Student: The target is an anti-sigma factor antagonist from Pseudomonadota: MAFSTIVEMNGREAWITLDGELDAGVAGEFRQAIEQVAQHKPEKLVLFASKLQFMASAGLRVLVFAKQHMGREVSIHVVGASGPVLNTLLMSGFDQSVYLQESYP

The starting nanobody, numbered sequentially, is: QVQLVESGGGLVQAGGSLRLSCAASGSISDDYIMGWYRQAPGKQRELVAAITSEGDTIYADSVKGRFTLSRDNAKNTVYLQMNSLKPEDTAVYYCNVIDDQQYWGQGTQVTVSS

A model of the two together, with the target as the first chain:
Amino acid sequence: MAFSTIVEMNGREAWITLDGELDAGVAGEFRQAIEQVAQHKPEKLVLFASKLQFMASAGLRVLVFAKQHMGREVSIHVVGASGPVLNTLLMSGFDQSVYLQESYP
Amino acid sequence: QVQLVESGGGLVQAGGSLRLSCAASGSISDDYIMGWYRQAPGKQRELVAAITSEGDTIYADSVKGRFTLSRDNAKNTVYLQMNSLKPEDTAVYYCNVIDDQQYWGQGTQVTVSS
């Protein structure tokens, strides 16, 4: 499956829509989206994951990058994660580092 | 398979320091997250600090500024330097590696007395 991101700045919020399968081969695209939005110094990062079908450990590494790069004052929200993606976040304990939500806001 | 050996735990007075180490052996991919979780009695296991194969780090808010994670790539070893320890830091500390699977150490007890 293909992987894609859509990046939007929405006031003081950065929105990234994740679609498809996030593996090591495409993790760079996700990281570039993080770098792009971080330049705007948002208050929140919102990751829309309802179309994200799979996330390998590479996706977790990009979340670590995002948390470090954007700083502790930027909250990270993962919205609509389900199935294997939600399980990966829960089993890794990263649900304590980001806000998992069914919907946004 | 990956085996994780923690060391460095013990009893220390509040304000003191400890250095934990975790050595990973076996087949680890070049793409990993390695770090420390902790669990106090009756509480949920929580992420303390982790470092990625790319060198990016994350820290729990409760330990940031007091704990420092470092890595020796030649030995596949991470170190957690814990300074300004508080009784609230008392827990079993678990080493963890995530690559294509998640691996846990057996844990090392850290006890901070007041």

Tutor: Every structure and outcome here is a computed prediction, with no binding measured.

Student: The first trial puts tyrosine in place of the binder's Thr52, which rests against target Arg61 and Val64 from CDR2, and lysine in place of Ile98, which grazes target Ser57, Leu60 and Ser92 from CDR3. How does this alter the interaction?

Tutor: The predicted interaction is greatly diminished, so the starting design remains the parent. No reliable pose emerges. Tyrosine may crowd a snug site, or lysine may bring charge too near target Leu60, but their effects cannot be separated.

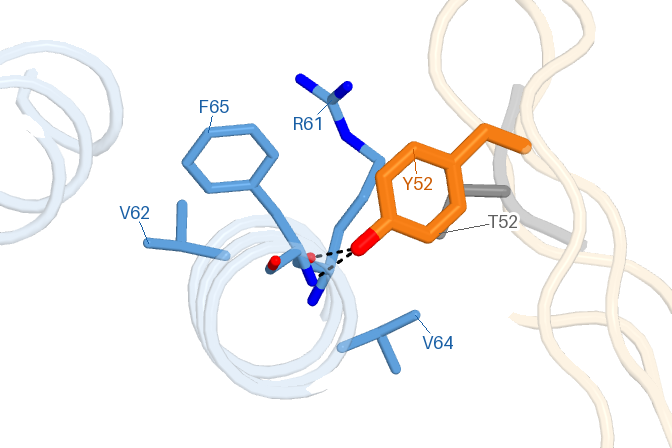
Tyrosine in place of Thr52 near target Arg61, Val62, Val64 and Phe65, with the old side chain gray, the new one orange and target residues blue. Only one of the repeated predictions is pictured each time, with dashes for its possible hydrogen bonds; the text follows the consensus of the predictions, so the two can differ.

Student: In CDR1, the binder's Asp31 lies against target Arg61 and forms a salt bridge with it, while Met34 has no consistent contact. Do glutamate in place of Asp31 and arginine in place of Met34 improve binding?

Tutor: Yes, predicted binding goes up, and this becomes the parent. Glu31 keeps the same contacts, and Arg34 makes no lasting ones. Glutamate's longer reach may suit the salt bridge, but neither mutation can be credited alone.

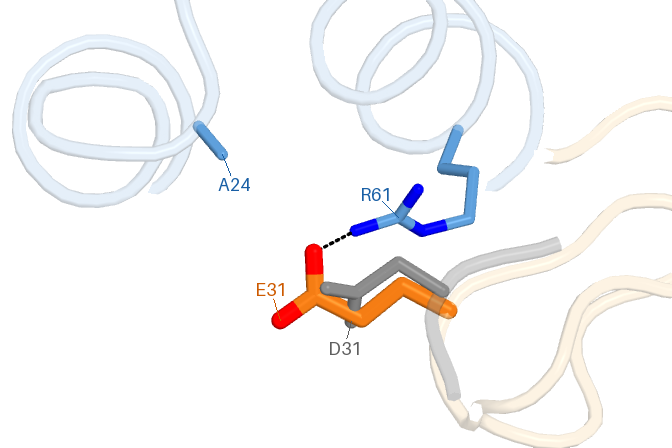
Glutamate in place of Asp31, with target Ala24 and Arg61.

Student: The binder's Asp56, in CDR2, leans on target Phe65 and hydrogen-bonds to Gln68. Does isoleucine in place of Asp56 disrupt association?

Tutor: Yes, predicted association is badly disrupted, and the parent stays. Ile56 meets target Val64, Phe65 and Gln68, and the binder's Ile98 gains target Leu60. However, neither Ile56 nor neighboring Thr57 hydrogen-bonds to Gln68, and the added nonpolar contact apparently cannot compensate.

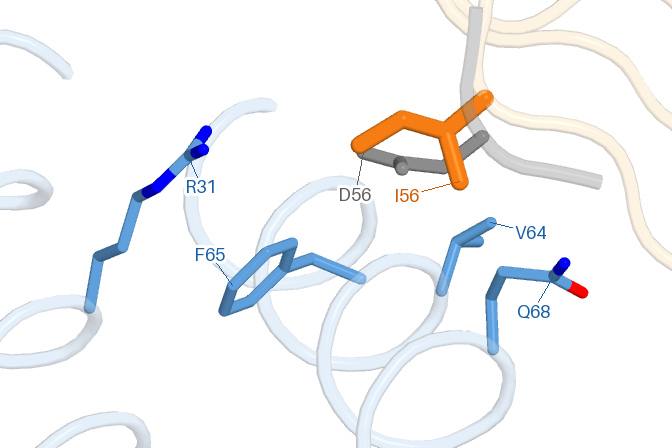
Isoleucine in place of Asp56, with target Arg31, Val64, Phe65 and Gln68.

Student: Take proline in place of Tyr32, which brushes target Arg61 from CDR1, and glutamate in place of Thr52, against target Arg61 and Val64. Can this variant out-bind the parent?

Tutor: No, it is predicted to fall far short and is dropped. Its placement is too uncertain to read. Proline could distort the loop, or glutamate could be ill suited to the target's nonpolar Val64.

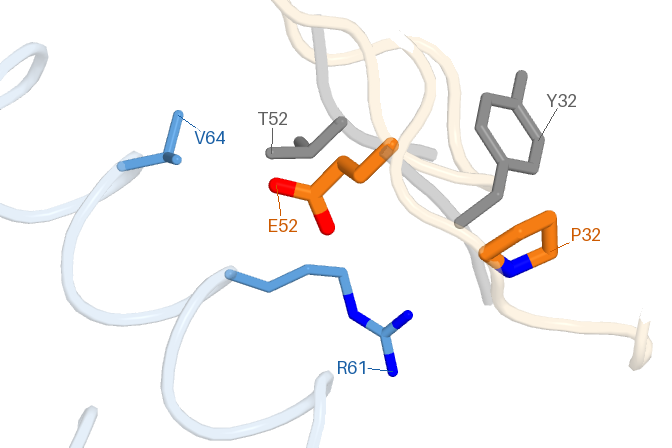
Glutamate in place of Thr52 and proline in place of Tyr32, with target Arg61 and Val64.

Student: Would methionine in place of Asp56, the residue touching target Phe65 and bonding to Gln68, make a weaker binder?

Tutor: Yes, a much weaker one in the prediction, so it is not kept. Met56 lies against both residues without the hydrogen bond, and the binder's Thr57 loses its side-chain bond to Gln68. The binder's Ile58 gains target Phe94, but extra packing again seems insufficient.

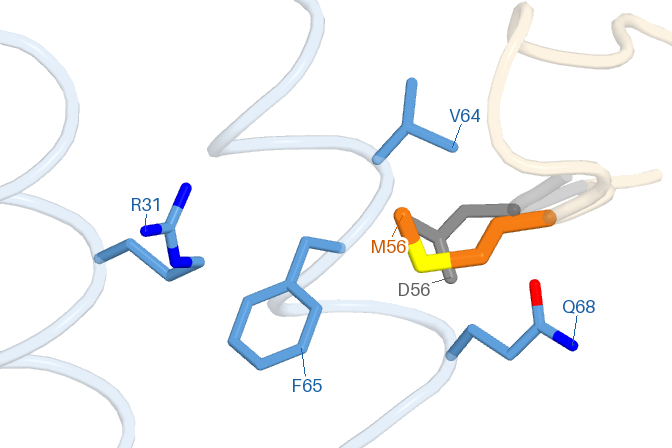
Methionine in place of Asp56, with target Arg31, Val64, Phe65 and Gln68.

Student: How is binding affected by tyrosine in place of that same Asp56, beside target Phe65 and Gln68?

Tutor: It isn't, really, according to the prediction, and the parent stands. Tyr56 contacts both residues and gives up the same hydrogen bonds as methionine, so those losses cannot be the whole explanation. Perhaps an aromatic ring beside Phe65 compensates in a way aliphatic chains cannot.

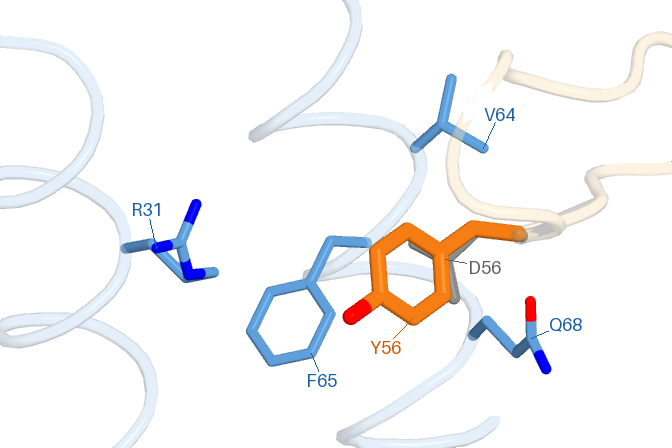
Tyrosine in place of Asp56, with target Arg31, Val64, Phe65 and Gln68.

Student: The binder's Glu31 and, in CDR2, Glu54 both form salt bridges with target Arg61. Describe the effect of aspartate in place of Glu31 with leucine in place of Glu54.

Tutor: The computed interaction is diminished, and both mutations are discarded. Asp31 keeps its salt bridge and adds a backbone hydrogen bond to Arg61, whereas Leu54 only skims target Arg31. Losing an acidic partner for Arg61 is a plausible cost, though shortening residue 31 may also matter.

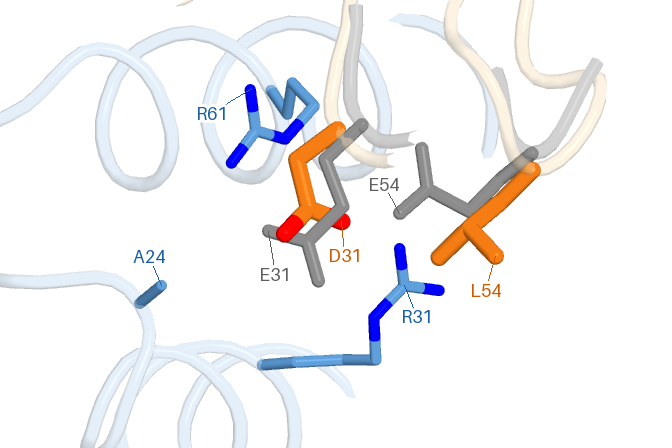
Aspartate in place of Glu31 and leucine in place of Glu54, with target Ala24, Arg31 and Arg61.

Student: The binder's Ile33, in CDR1, sits against target Leu60 and Arg61. Does valine in place of Ile33 bind better?

Tutor: No, it is predicted to bind worse, so isoleucine stays. Val33 keeps Arg61 but no longer reaches Leu60, which the binder's Ile98 now contacts. Being a carbon shorter, valine probably underfills this spot on the helix.

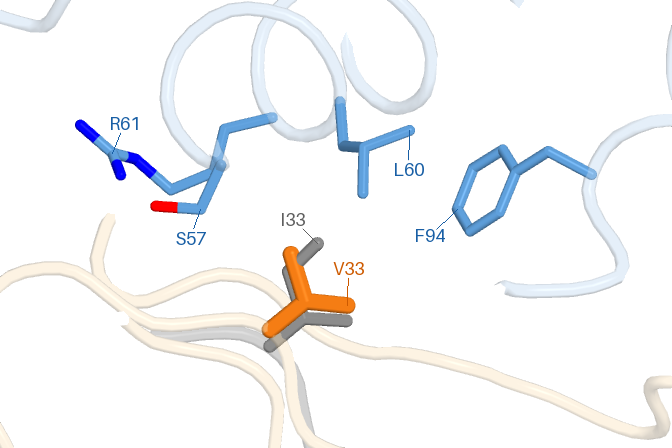
Valine in place of Ile33, with target Ser57, Leu60, Arg61 and Phe94.

Student: Next come leucine in place of Ile28, a CDR1 residue without regular target contact, and aspartate in place of Glu31, the salt-bridge partner of target Arg61. Do they disrupt association?

Tutor: Yes, modelled association is disrupted, and the parent is retained. Leu28 stays off the target, Asp31 keeps the bridge, and the binder's Ile98 picks up target Leu60. These contacts don't explain the decline. Both returns to aspartate fare worse, hinting that glutamate fits better, but each carries another mutation.

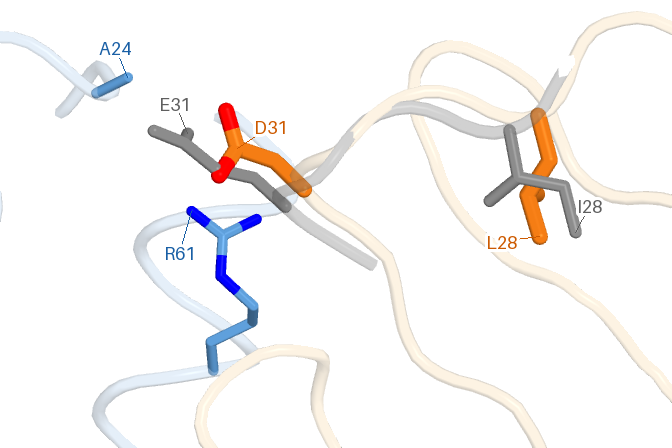
Aspartate in place of Glu31 and leucine in place of Ile28, with target Ala24 and Arg61.

Student: Can phenylalanine in place of Ile33, which spans target Leu60 and Arg61, out-bind the parent?

Tutor: No, it falls far short in the prediction and is set aside. Phe33 touches target Leu60 and Val64 but leaves Arg61, and the binder's Asp56 loses its hydrogen bond to target Gln68. Taken with valine, this suggests a site sized for isoleucine, where a ring shifts the fit.

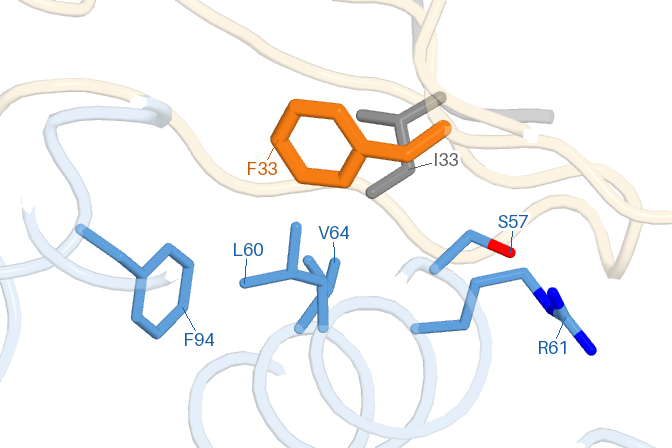
Phenylalanine in place of Ile33, with target Ser57, Leu60, Arg61, Val64 and Phe94.

Student: The binder's Gly55, in CDR2, lightly touches target Gln68, and Asp99, in CDR3, makes a backbone hydrogen bond to target Ser57. Would threonine in place of Gly55 with glutamate in place of Asp99 weaken binding?

Tutor: Yes, the predicted binder is far weaker, and neither mutation is kept. There is no trustworthy pose to inspect. Glycine permits turns that threonine strains, which may matter here, but the longer acid could also be responsible.

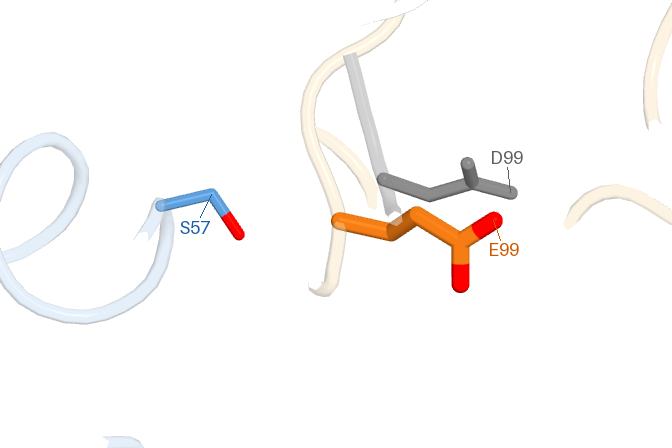
Glutamate in place of Asp99, with target Ser57.

Student: How is binding affected by methionine in place of Thr52, against target Arg61 and Val64, plus glutamate in place of Ser53, which just reaches Arg61?

Tutor: Very negatively, in the prediction, so the parent holds. The complex has no dependable arrangement. Every larger replacement for Thr52 has ended this way, suggesting limited room, although none comes alone.

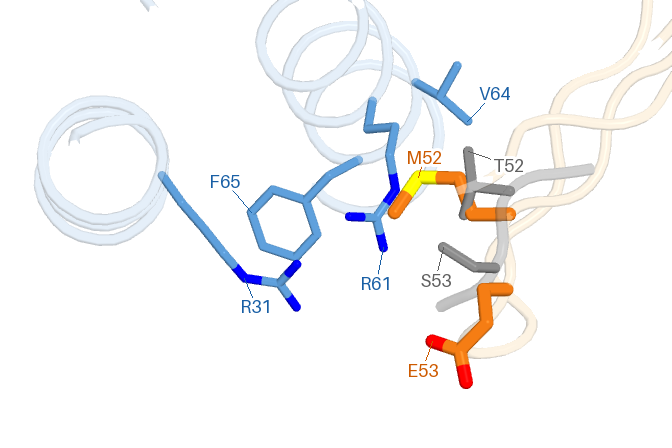
Methionine in place of Thr52 and glutamate in place of Ser53, with target Arg31, Arg61, Val64 and Phe65.

Student: What does glutamine in place of Tyr32, with its marginal contact to target Arg61, do to the interaction?

Tutor: The predicted interaction is diminished, and tyrosine stays. Gln32 still only brushes Arg61. The binder's Glu31 gains target Ala24 and Ile98 gains Leu60, but the side-chain hydrogen bonds from Asp56 and Thr57 to target Gln68 vanish, as does the backbone bond from Asp99 to target Ser57. The ring may help position the binder's loops.

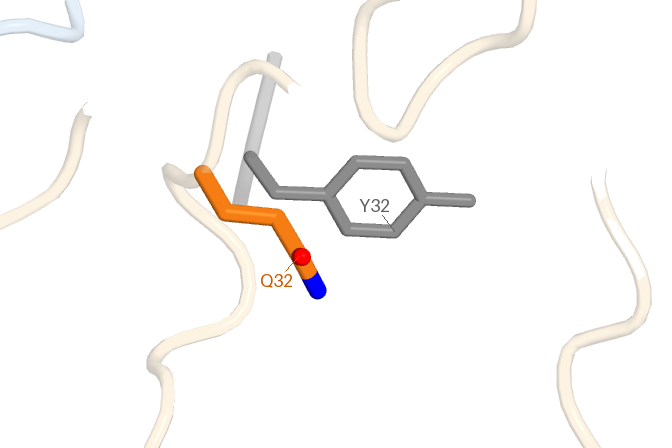
Glutamine in place of Tyr32, with no target residue near enough to draw.

Student: Does alanine in place of Ser53, at the fringe of target Arg61, improve binding?

Tutor: No, computed binding is worse, so serine remains. Ala53 loses that faint contact, while the binder's Glu31 gains a backbone hydrogen bond to Arg61. The contacts explain little, though serine's hydroxyl might steady CDR2.

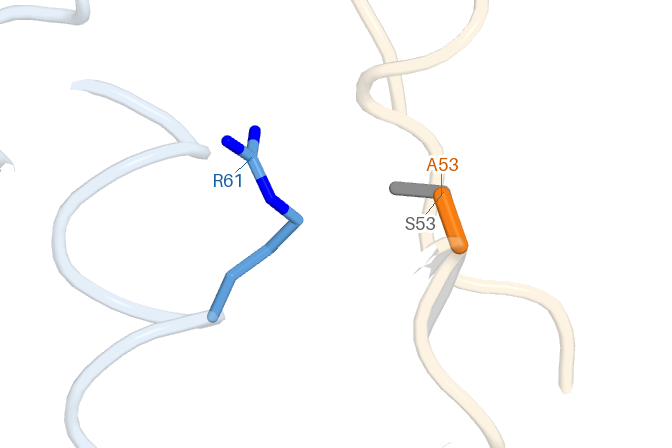
Alanine in place of Ser53, with target Arg61.

Student: The binder's Ile58, in CDR2, nestles against target Val64 and Lys67. Does leucine in place of Ile58 disrupt association?

Tutor: No, predicted association is promoted, and this variant becomes the parent. Leu58 has the same partners, so the contacts alone give no reason. Branching farther from the backbone may let it fit better against Val64 and the hydrocarbon stem of Lys67.

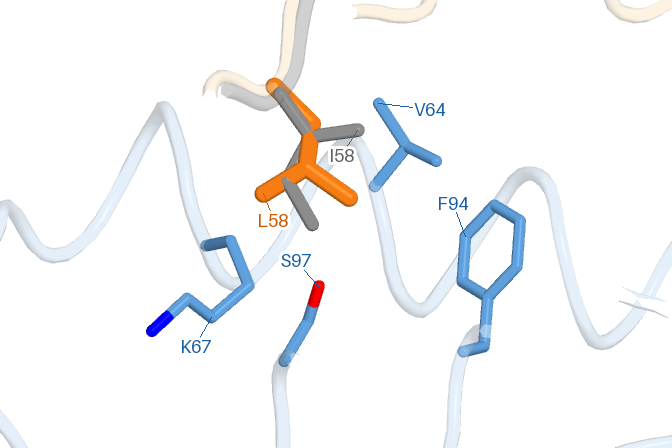
Leucine in place of Ile58, with target Val64, Lys67, Phe94 and Ser97.

Student: Consider tryptophan in place of Tyr32, grazing target Arg61, and threonine in place of Gln102, grazing target Met91 and Ser92 from CDR3. Can they out-bind the parent?

Tutor: No, the prediction is about a tie, and the parent is unchanged. Trp32 still skims Arg61, Thr102 has no persistent contact, and the binder's framework Leu47 gains target Gly93. Unless the mutations offset each other, another aromatic seems acceptable at 32, and Gln102 seems to contribute little.

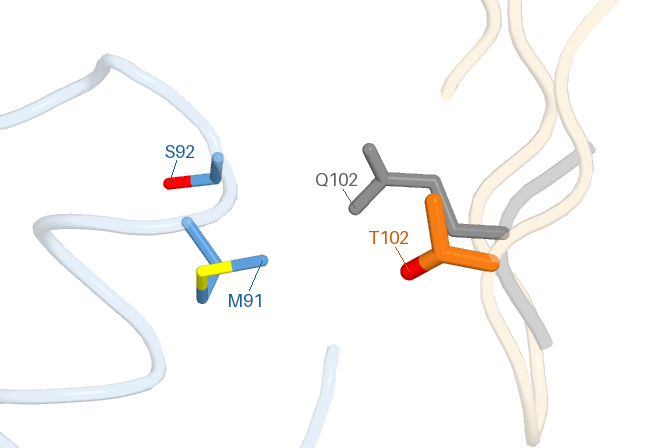
Threonine in place of Gln102, with target Met91 and Ser92.

Student: Would leucine in place of Tyr32, at the edge of target Arg61, and glutamate in place of Leu58, against target Val64 and Lys67, make a weaker binder?

Tutor: Yes, a far weaker one by prediction, so both are dropped. No convincing pose is found. Although glutamate might pair with Lys67, it likely suits Val64 poorly, and losing the ring at binder position 32 could also hurt.

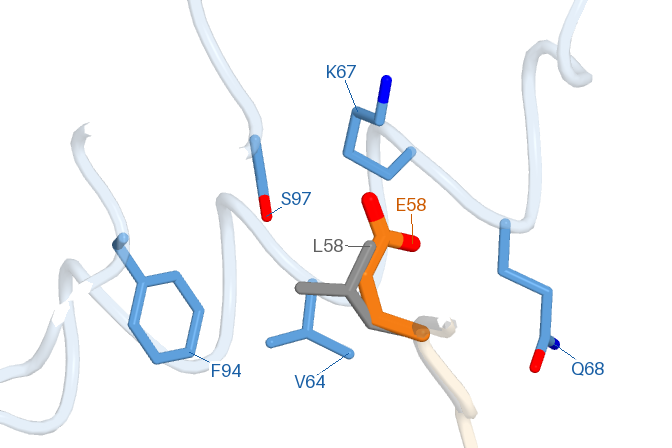
Glutamate in place of Leu58, laid onto the earlier design's pose, with target Val64, Lys67, Gln68, Phe94 and Ser97.

Student: In this parent, Asp56 forms a salt bridge with target Arg31 besides touching Phe65 and bonding to Gln68, and Thr57 bonds to Gln68 through backbone and side chain. How is binding affected by proline in place of Asp56 with serine in place of Thr57?

Tutor: Negatively, in the prediction, and the parent stays. Ser57 preserves the hydrogen bonds, but the binder's Pro56 merely lies against target Val64 and Phe65, and framework Lys64 loses contact with target Arg72. Aspartate's missing polar contacts are a likely cost, though the mutations are not separated.

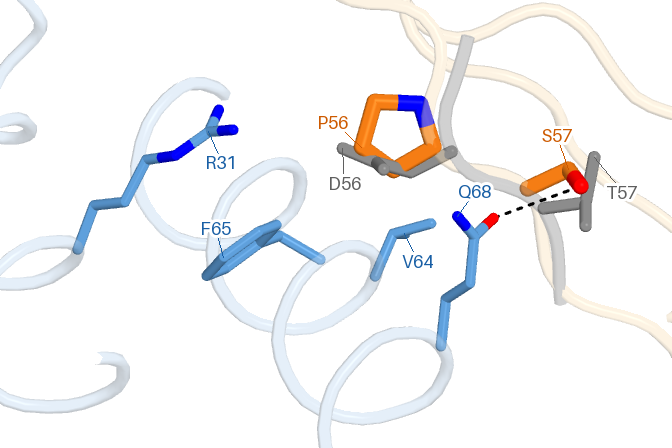
Proline in place of Asp56 and serine in place of Thr57, with target Arg31, Val64, Phe65 and Gln68.

Student: Which design is best overall?

Tutor: The one carrying Glu31, Arg34 and Leu58, predicted to bind far better than the start, with moderate confidence in its interface: QVQLVESGGGLVQAGGSLRLSCAASGSISDEYIRGWYRQAPGKQRELVAAITSEGDTLYADSVKGRFTLSRDNAKNTVYLQMNSLKPEDTAVYYCNVIDDQQYWGQGTQVTVSS

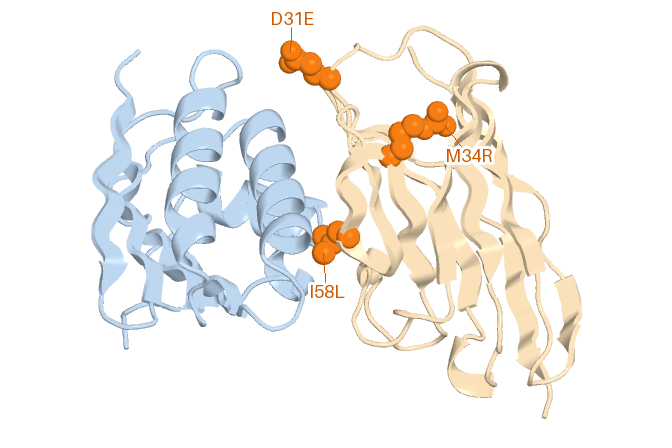
The final complex, with the target pale blue, the binder pale orange and side chains differing from the start as orange spheres.

Student: What does this target want from a binder?

Tutor: The predictions favor a close fit along the target helix running from Ser57 to Gln68. Target Arg61 takes acidic partners, the binder's Glu31 and Glu54. The nonpolar surface around target Leu60 and Val64 suits isoleucine at binder position 33, a small threonine at 52 and leucine at 58. The binder's Asp56 and Thr57 supply hydrogen bonds to target Gln68, with Asp56 also pairing with target Arg31, although tyrosine at 56 does about as well.

Behind these, the predictions favor keeping an aromatic at binder position 32 and serine at 53. The binder's Asp99 bonds to target Ser57, while framework Tyr37, Arg45 and Leu47 hold the target's Ser92, Phe94 and Gln96.

They disfavor valine or phenylalanine at binder position 33 and isoleucine or methionine at 56. On the weaker evidence of paired mutations, they also argue against enlarging Thr52, removing the acid at 54, replacing Gly55 or putting a charge at 58 or 98.